User: My target is 4a-hydroxytetrahydrobiopterin dehydratase, and I have a 74-residue minibinder for it.

Target: MANAERVYSDEEIQQRLVGPLQHWYLEEGWLRRKYRTEGWKGTLMVVNAVGHLAEAAWHHPDLTVSYAFVTVKLKTHSAKGITDKDFALASKIESFIQWQPATEGGPLEGTPTDDQRFRYIKYDKPKDPGSD

Starting binder: GLSYPPLTILPEGGYLNIIFSSEIESLEDLKERVKDSFKDLEVKLDADEVAEMAWKEFEKDPDKDVYSYTVKVN

A model of the two together, with the target as the first chain:
Amino acid sequence: MANAERVYSDEEIQQRLVGPLQHWYLEEGWLRRKYRTEGWKGTLMVVNAVGHLAEAAWHHPDLTVSYAFVTVKLKTHSAKGITDKDFALASKIESFIQWQPATEGGPLEGTPTDDQRFRYIKYDKPKDPGSD
Amino acid sequence: GLSYPPLTILPEGGYLNIIFSSEIESLEDLKERVKDSFKDLEVKLDADEVAEMAWKEFEKDPDKDVYSYTVKVN
């Protein structure tokens, strides 16, 4: 992108909240994502993951943290709107947090989510029928 | 200096820790962000009053990169 400070309209933003970003939403000028967790351990894992990614990106969201959820809120304050920085970081955060190796058919078995004791993140289901 | 998250609101044993960076440009900006977070958390505290108290940490030492204020939630 030649100009990372381009501010997108609400319509343009909605058009981009598809596929991997389908669970992100625009509300009151923020690009938002709520990650629900099974409790404090999962919550802290999300906070730490987001913190690491934000620092590496040098672009930092607002965070609202409760016992069993983290709300990530992105905006480019200097541009007073949503820019490619917000989308780039949102995409990285989503791919990291929602990574489920068990669905990939590879060597990593993933968290044994059939057993409640090992659940830590409440993974979202696809909204689009064809994204299974 | 380092860049910090503009606002993080973190629960801590019956308290909320309001953590904000020097990137927040005004008390009014902080009020807006705290109010939004309190809505998400369903906190009954007065967001404007909390933001005003947190902003006093900035006023005490405006050269810091990050400020922290703790408020009891009951």

Where does the binder sit?

Model: Its first strand pairs with the target's strand at L63 and V65, and the preceding loop rests against target W58 and H60. Its first helix crosses the target's sheet, meeting charged residues there, including R32, K34, D62 and K73. Every structure and binding effect here is computed, not measured.

User: Taking that design as the incumbent, what does S3E/T8L/P11I do?

Model: Loop residue S3 leans on target W58. In the first strand, T8 grazes target L63 and P11 contacts target W40, V65 and S66. Predicted affinity is about unchanged, so the incumbent stays. L8 reaches target L63 and V65, and I11 adds a backbone hydrogen bond to the latter. Binder D40 loses its salt bridge to target K34, so gains and losses may cancel.

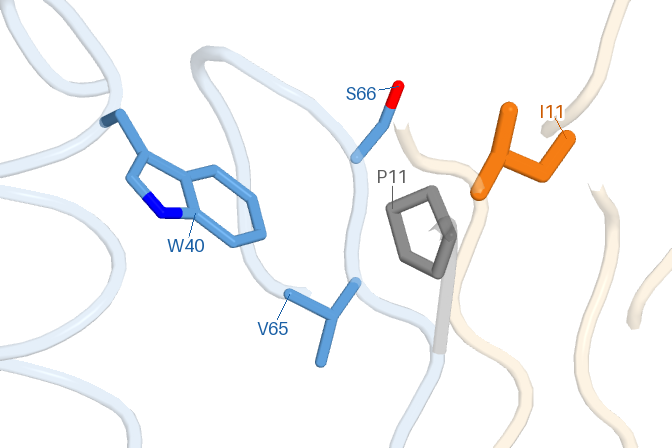
P11I beside target W40, V65 and S66, with the old side chain gray, the new one orange and the target's residues blue. Each close-up shows one of several predicted models, with close polar atoms joined by dashes; a bond that most other predictions lack is treated as absent in the text.

User: What about S3P?

Model: This replaces the serine against target W58. The mutant is level by the score and is not kept. Proline meets target E55 instead, suggesting that serine's contact is dispensable.

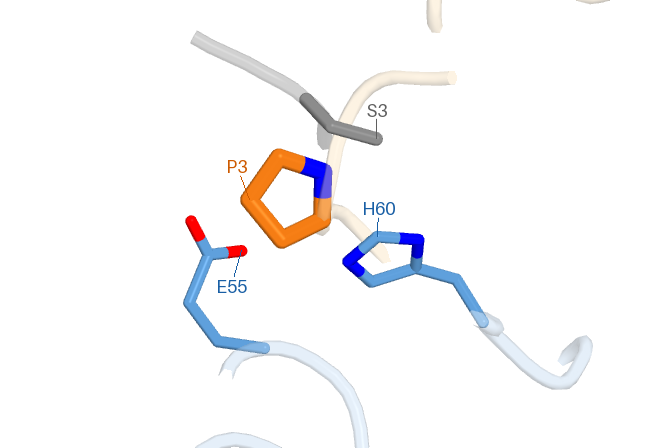
S3P near target E55 and H60, with the old binder laid onto the new pose.

User: And S3T/E25H/K39H?

Model: S3 touches target W58, loop residue E25 touches target H77, and helix residue K39 pairs with target E28. Predicted affinity decreases sharply. The mutant has no reliable placement, so contacts cannot explain the loss or single out a mutation.

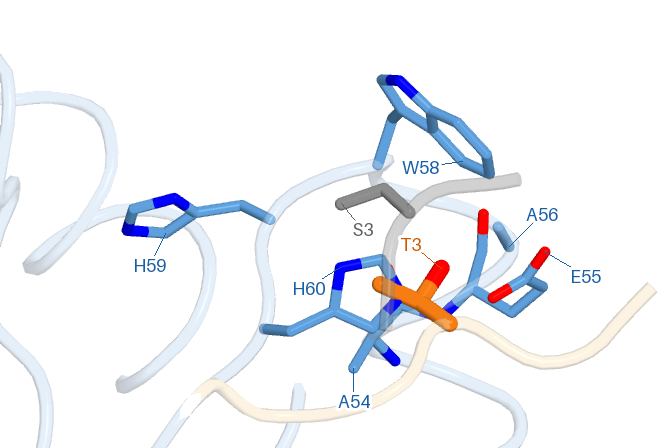
S3T laid onto the earlier design's pose, near target E55, W58 and H60.

User: What happens with P11K?

Model: The strand proline lies against target W40, V65 and S66. Replacing it with lysine is expected to help greatly, and this becomes the incumbent. K11 forms a backbone hydrogen bond with target V65, while binder L10 and E12 settle against target W40. Lysine has the backbone NH that proline lacks, which probably extends the strand pairing. Yet isoleucine makes the same bond in S3E/T8L/P11I without a net gain, so either the side chain matters too or its companions mask the benefit.

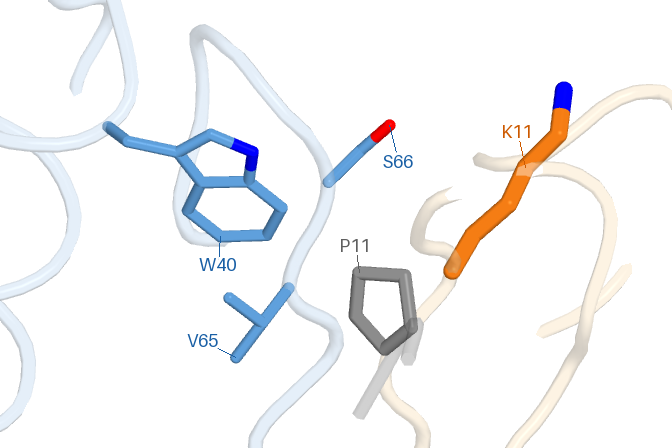
P11K beside target W40, V65 and S66.

User: How does D40E compare with that?

Model: Helix residue D40 forms a salt bridge with target K34, hydrogen-bonds to target T71 and touches target F69. The mutation is expected to make little difference and is set aside. Glutamate keeps all those contacts, so the site seems to accommodate either acid.

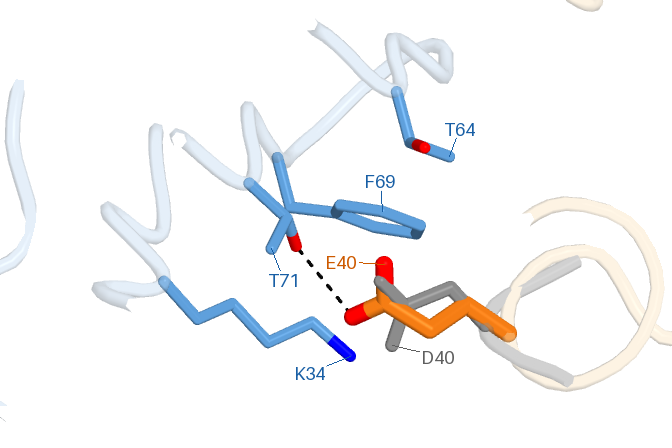
D40E among target K34, T64, F69 and T71.

User: What about L16I?

Model: L16, in the binder's second strand, has no lasting target contact. Predicted affinity increases, and the mutation is carried forward. Isoleucine makes no steady contact either, though binder D40 now touches target T64. Its beta-branched side chain may stabilize the strand, but the contacts do not really explain the gain.

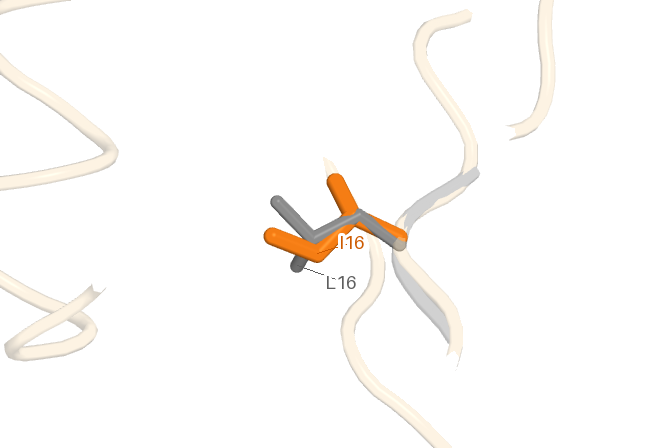
L16I, with no target residue near enough to draw.

User: And K11M/E25T/L41A?

Model: K11 pairs with the backbone of target V65, E25 brushes target H77, and helix residue L41 rests on target T64. This mutant is far inferior by the score. M11 keeps the backbone bond and touches target S66, T25 has no steady partner, and A41 hardly reaches the sheet. Binder S37 and D40 also stop packing against target T64. Looser helix packing is a plausible cause, though no mutation is isolated.

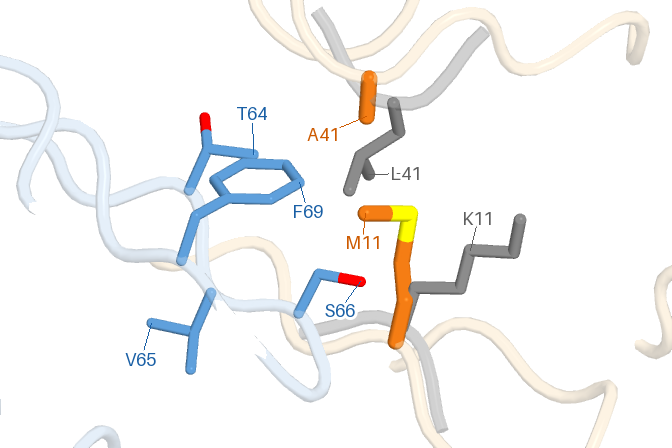
K11M and L41A with target T64, V65, S66 and F69.

User: What does D40E do with I16 in place?

Model: D40 now touches target T64 as well as K34, F69 and T71. Predicted affinity holds steady, and the incumbent stays. Glutamate preserves the salt bridge and hydrogen bond but gives up target T64, so its extra reach apparently adds nothing here.

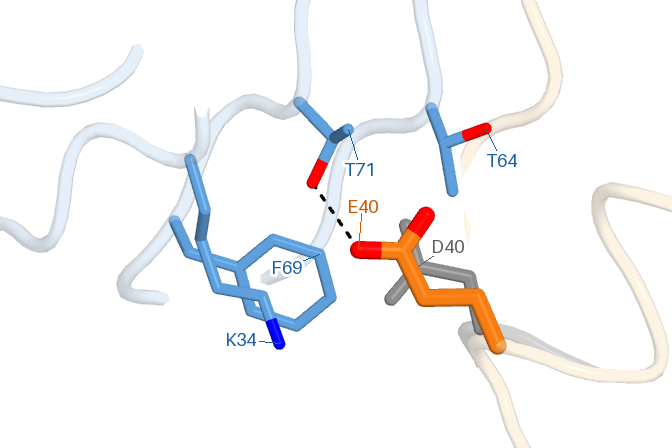
D40E beside target K34, T64, F69 and T71.

User: How about F58Y?

Model: F58 sits in the binder's second helix without a regular target partner. The mutant ties by the score and is not adopted. Tyrosine also finds no partner, so its hydroxyl presumably has little to offer the interface.

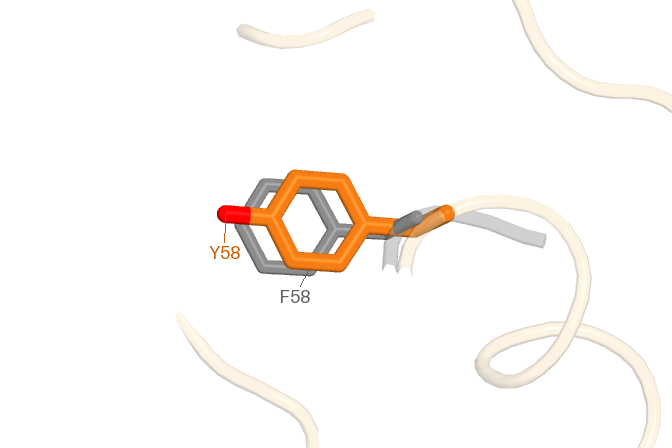
F58Y, with no target residue within drawing range.

User: What of R33F/D36V/K39H?

Model: These first-helix residues all form salt bridges: R33 with target D62, D36 with target R32 and K73, and K39 with target E28. The combination is expected to hurt badly. No dependable pose emerges, so new contacts are unknown. Stripping complementary charges from a helix facing a charged sheet is the likely problem.

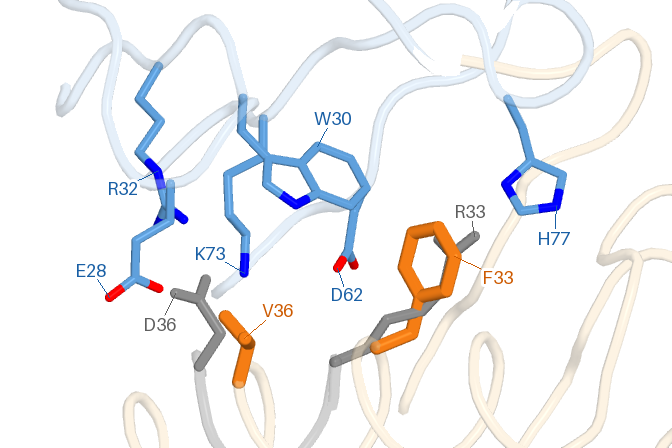
R33F and D36V with target E28, R32, D62 and K73.

User: And S3P on the current incumbent?

Model: Here S3 touches target W58 and hydrogen-bonds through its backbone to target H60. No real change in affinity is predicted, so serine stays. Proline retains the tryptophan contact but loses the bond, which therefore seems to contribute little.

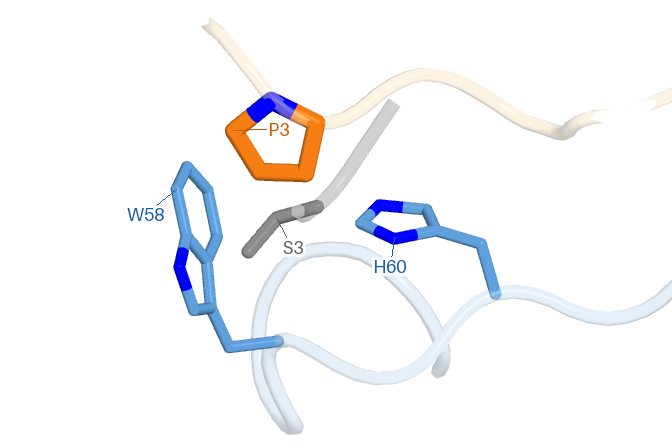
S3P next to target W58 and H60.

User: What does P6G/T8L/D40E do?

Model: Loop residue P6 lies against target H60, T8 against target L63, and D40 against target K34, T64, F69 and T71. The mutant is superior by the score and becomes the incumbent. G6 only skims the histidine, L8 spans target L63 and V65, and E40 keeps the aspartate's partners. Binder Y4 gains contacts with target G51 and P61, hydrogen-bonding to the latter's backbone. Glycine may let the loop seat that tyrosine while leucine covers a hydrophobic patch, but the credit cannot be divided.

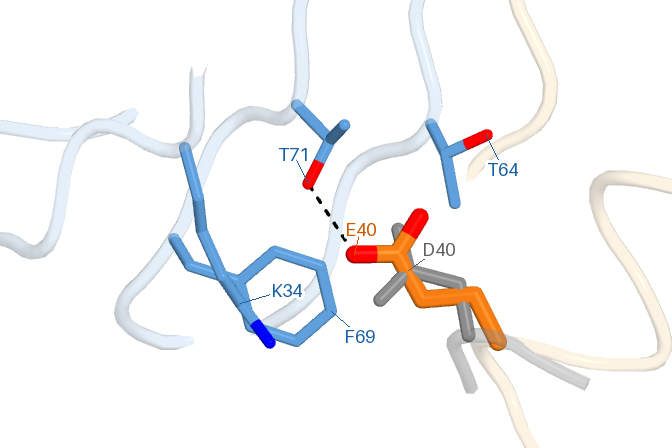
D40E with target K34, T64, F69 and T71.

User: How does Y4N/I9A/R33K fare?

Model: Y4 nestles against target G51, P61 and L63, I9 pairs with the target's strand, and R33 engages target D62 and H77. Predicted affinity decreases steeply. N4 shifts to target W30, H60 and D62, A9 keeps the backbone bonds, and K33 keeps only the salt bridge. Losing the aromatic packing and arginine's histidine contact could both matter, as could alanine's weaker preference for strands.

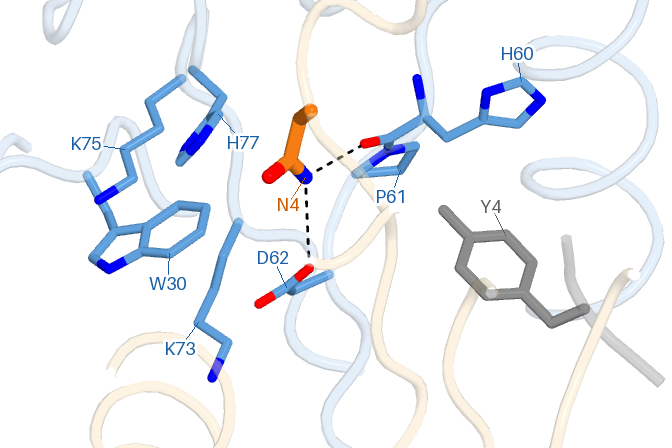
Y4N near target W30, H60, P61 and D62, with the old binder laid onto the new pose.

User: And L10K?

Model: Strand residue L10 covers target W40 and V65. This single mutation is expected to hurt greatly. Lysine still touches both, but it probably pays a price for placing a charge on that hydrophobic surface. Farther away, binder E40 loses its salt bridge with target K34.

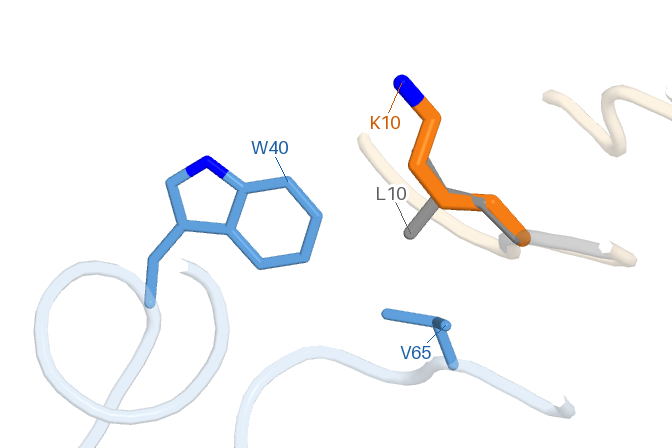
L10K against target W40 and V65.

User: What about Y4V/L7H/R33S?

Model: Y4 contacts target G51, P61 and L63, strand residue L7 touches target D62 and pairs with target L63, and R33 links target D62 and H77. By the score, the mutant is much inferior. V4 moves to target H59. H7 keeps the strand pairing, and both it and S33 hydrogen-bond to target D62. Those bonds seem a poor exchange for the salt bridge and the tyrosine's packing.

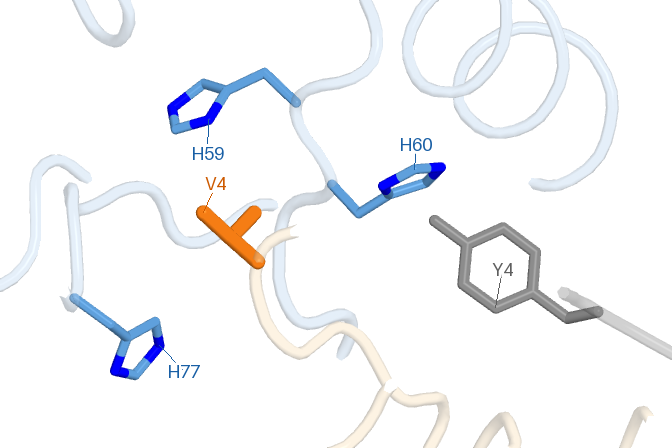
Y4V near target H59, H60 and H77, with the old binder laid onto the new pose.

User: What happens with L8F/S37A/E40L?

Model: L8 covers target L63 and V65, helix residue S37 hydrogen-bonds to target T64 and K73, and E40 bonds with target K34 and T71. A large decrease in affinity is predicted. F8 additionally reaches target V47, but A37 and L40, while still touching the sheet, lose those polar bonds. The added hydrophobic contact apparently cannot replace them.

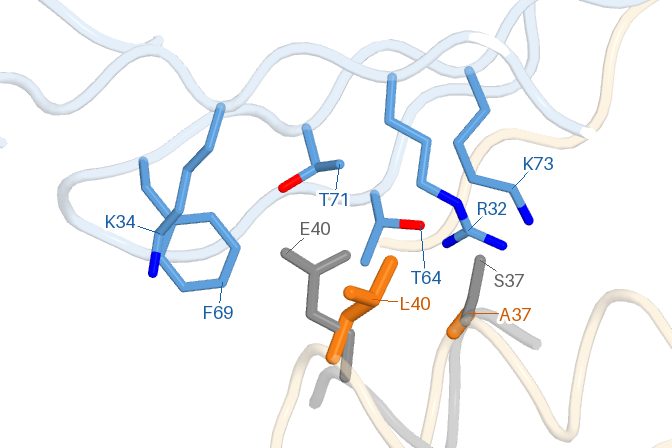
E40L and S37A facing target K34, T64, T71 and K73.

User: And Y4L/E40M/L41F?

Model: Y4 bonds to the backbone of target P61, E40 holds target K34 and T71, and L41 sits on target T64. Together the mutations are expected to hurt severely. L4 merely grazes target H60, and M40 touches the sheet without a salt bridge or hydrogen bond. F41 adds target F69, but that is probably too little to offset the losses.

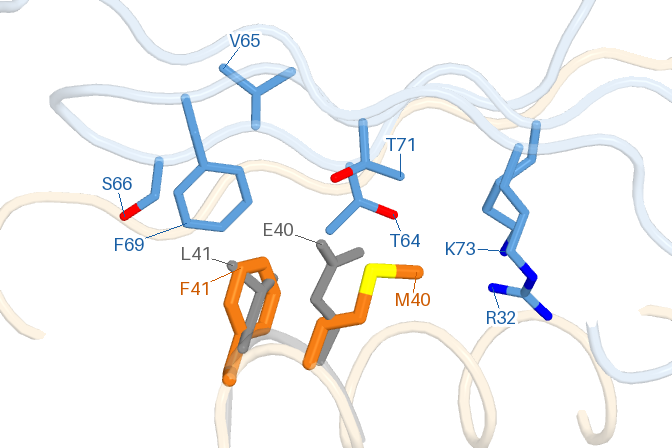
E40M and L41F over target T64, F69 and T71.

User: How about P5N/K11V/E23G?

Model: Loop residue P5 rests on target H60, K11 pairs with target V65, and E23, in another loop, lightly touches target W58 and H60. This mutant comes out far inferior by the score. N5 turns to target H77, V11 keeps the backbone bond, and G23 has no steady contact. Binder Y4 leaves target G51 and P61 for W58 and H60, so a displaced loop may be responsible, though which mutation moves it is unclear.

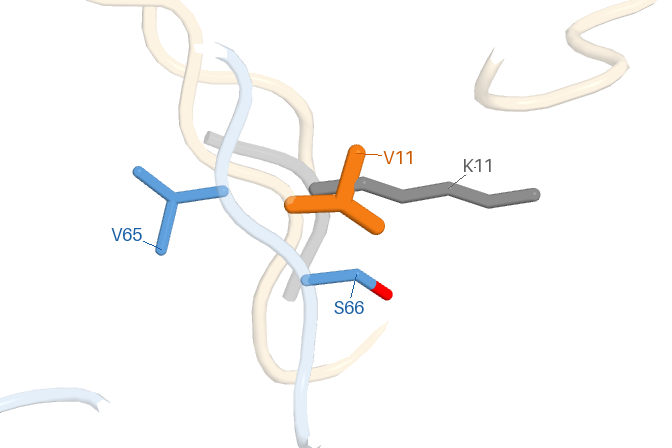
K11V beside target V65 and S66.

User: Which design is best overall?

Model: The incumbent, carrying P6G/T8L/P11K/L16I/D40E. It is far superior to the start by the score, and its interface is predicted with confidence.

Final binder: GLSYPGLLILKEGGYINIIFSSEIESLEDLKERVKDSFKELEVKLDADEVAEMAWKEFEKDPDKDVYSYTVKVN

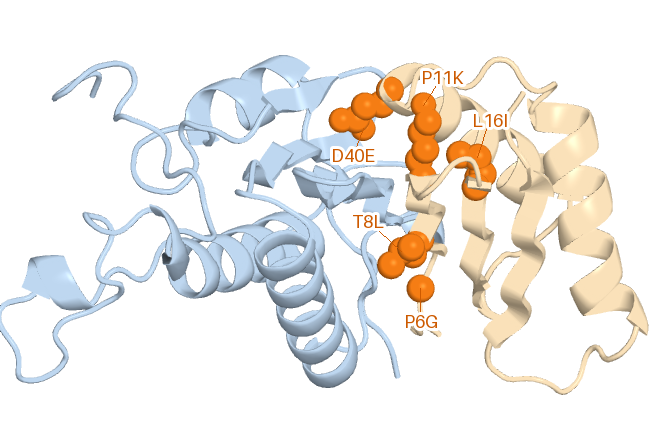
The final complex, with the target pale blue, the binder pale orange and side chains that differ from the start as orange spheres.

User: What does this target want from a binder?

Model: The predictions favor a strand whose backbone pairs with target L63 and V65 through binder positions 7, 9 and 11, with lysine rather than proline at 11. Between them, leucine at 8 covers target L63 and V65, and position 10 appears to need a hydrophobic side chain against target W40. Away from the interface, isoleucine is preferred to leucine at 16.

On the helix, they favor polar complementarity: R33 for target D62, D36 for target R32 and K73, S37 for target T64, K39 for target E28, and either acid at 40 for target K34 and T71, with L41 packed alongside. In the loop, they favor Y4 seated against target G51 and P61, while position 3 tolerates some change.

They disfavor lysine at 10 most clearly. The other warnings rest on combined mutations: avoid trading the helix's polar bonds for hydrophobic contact, shrinking L41, or replacing or dislodging Y4.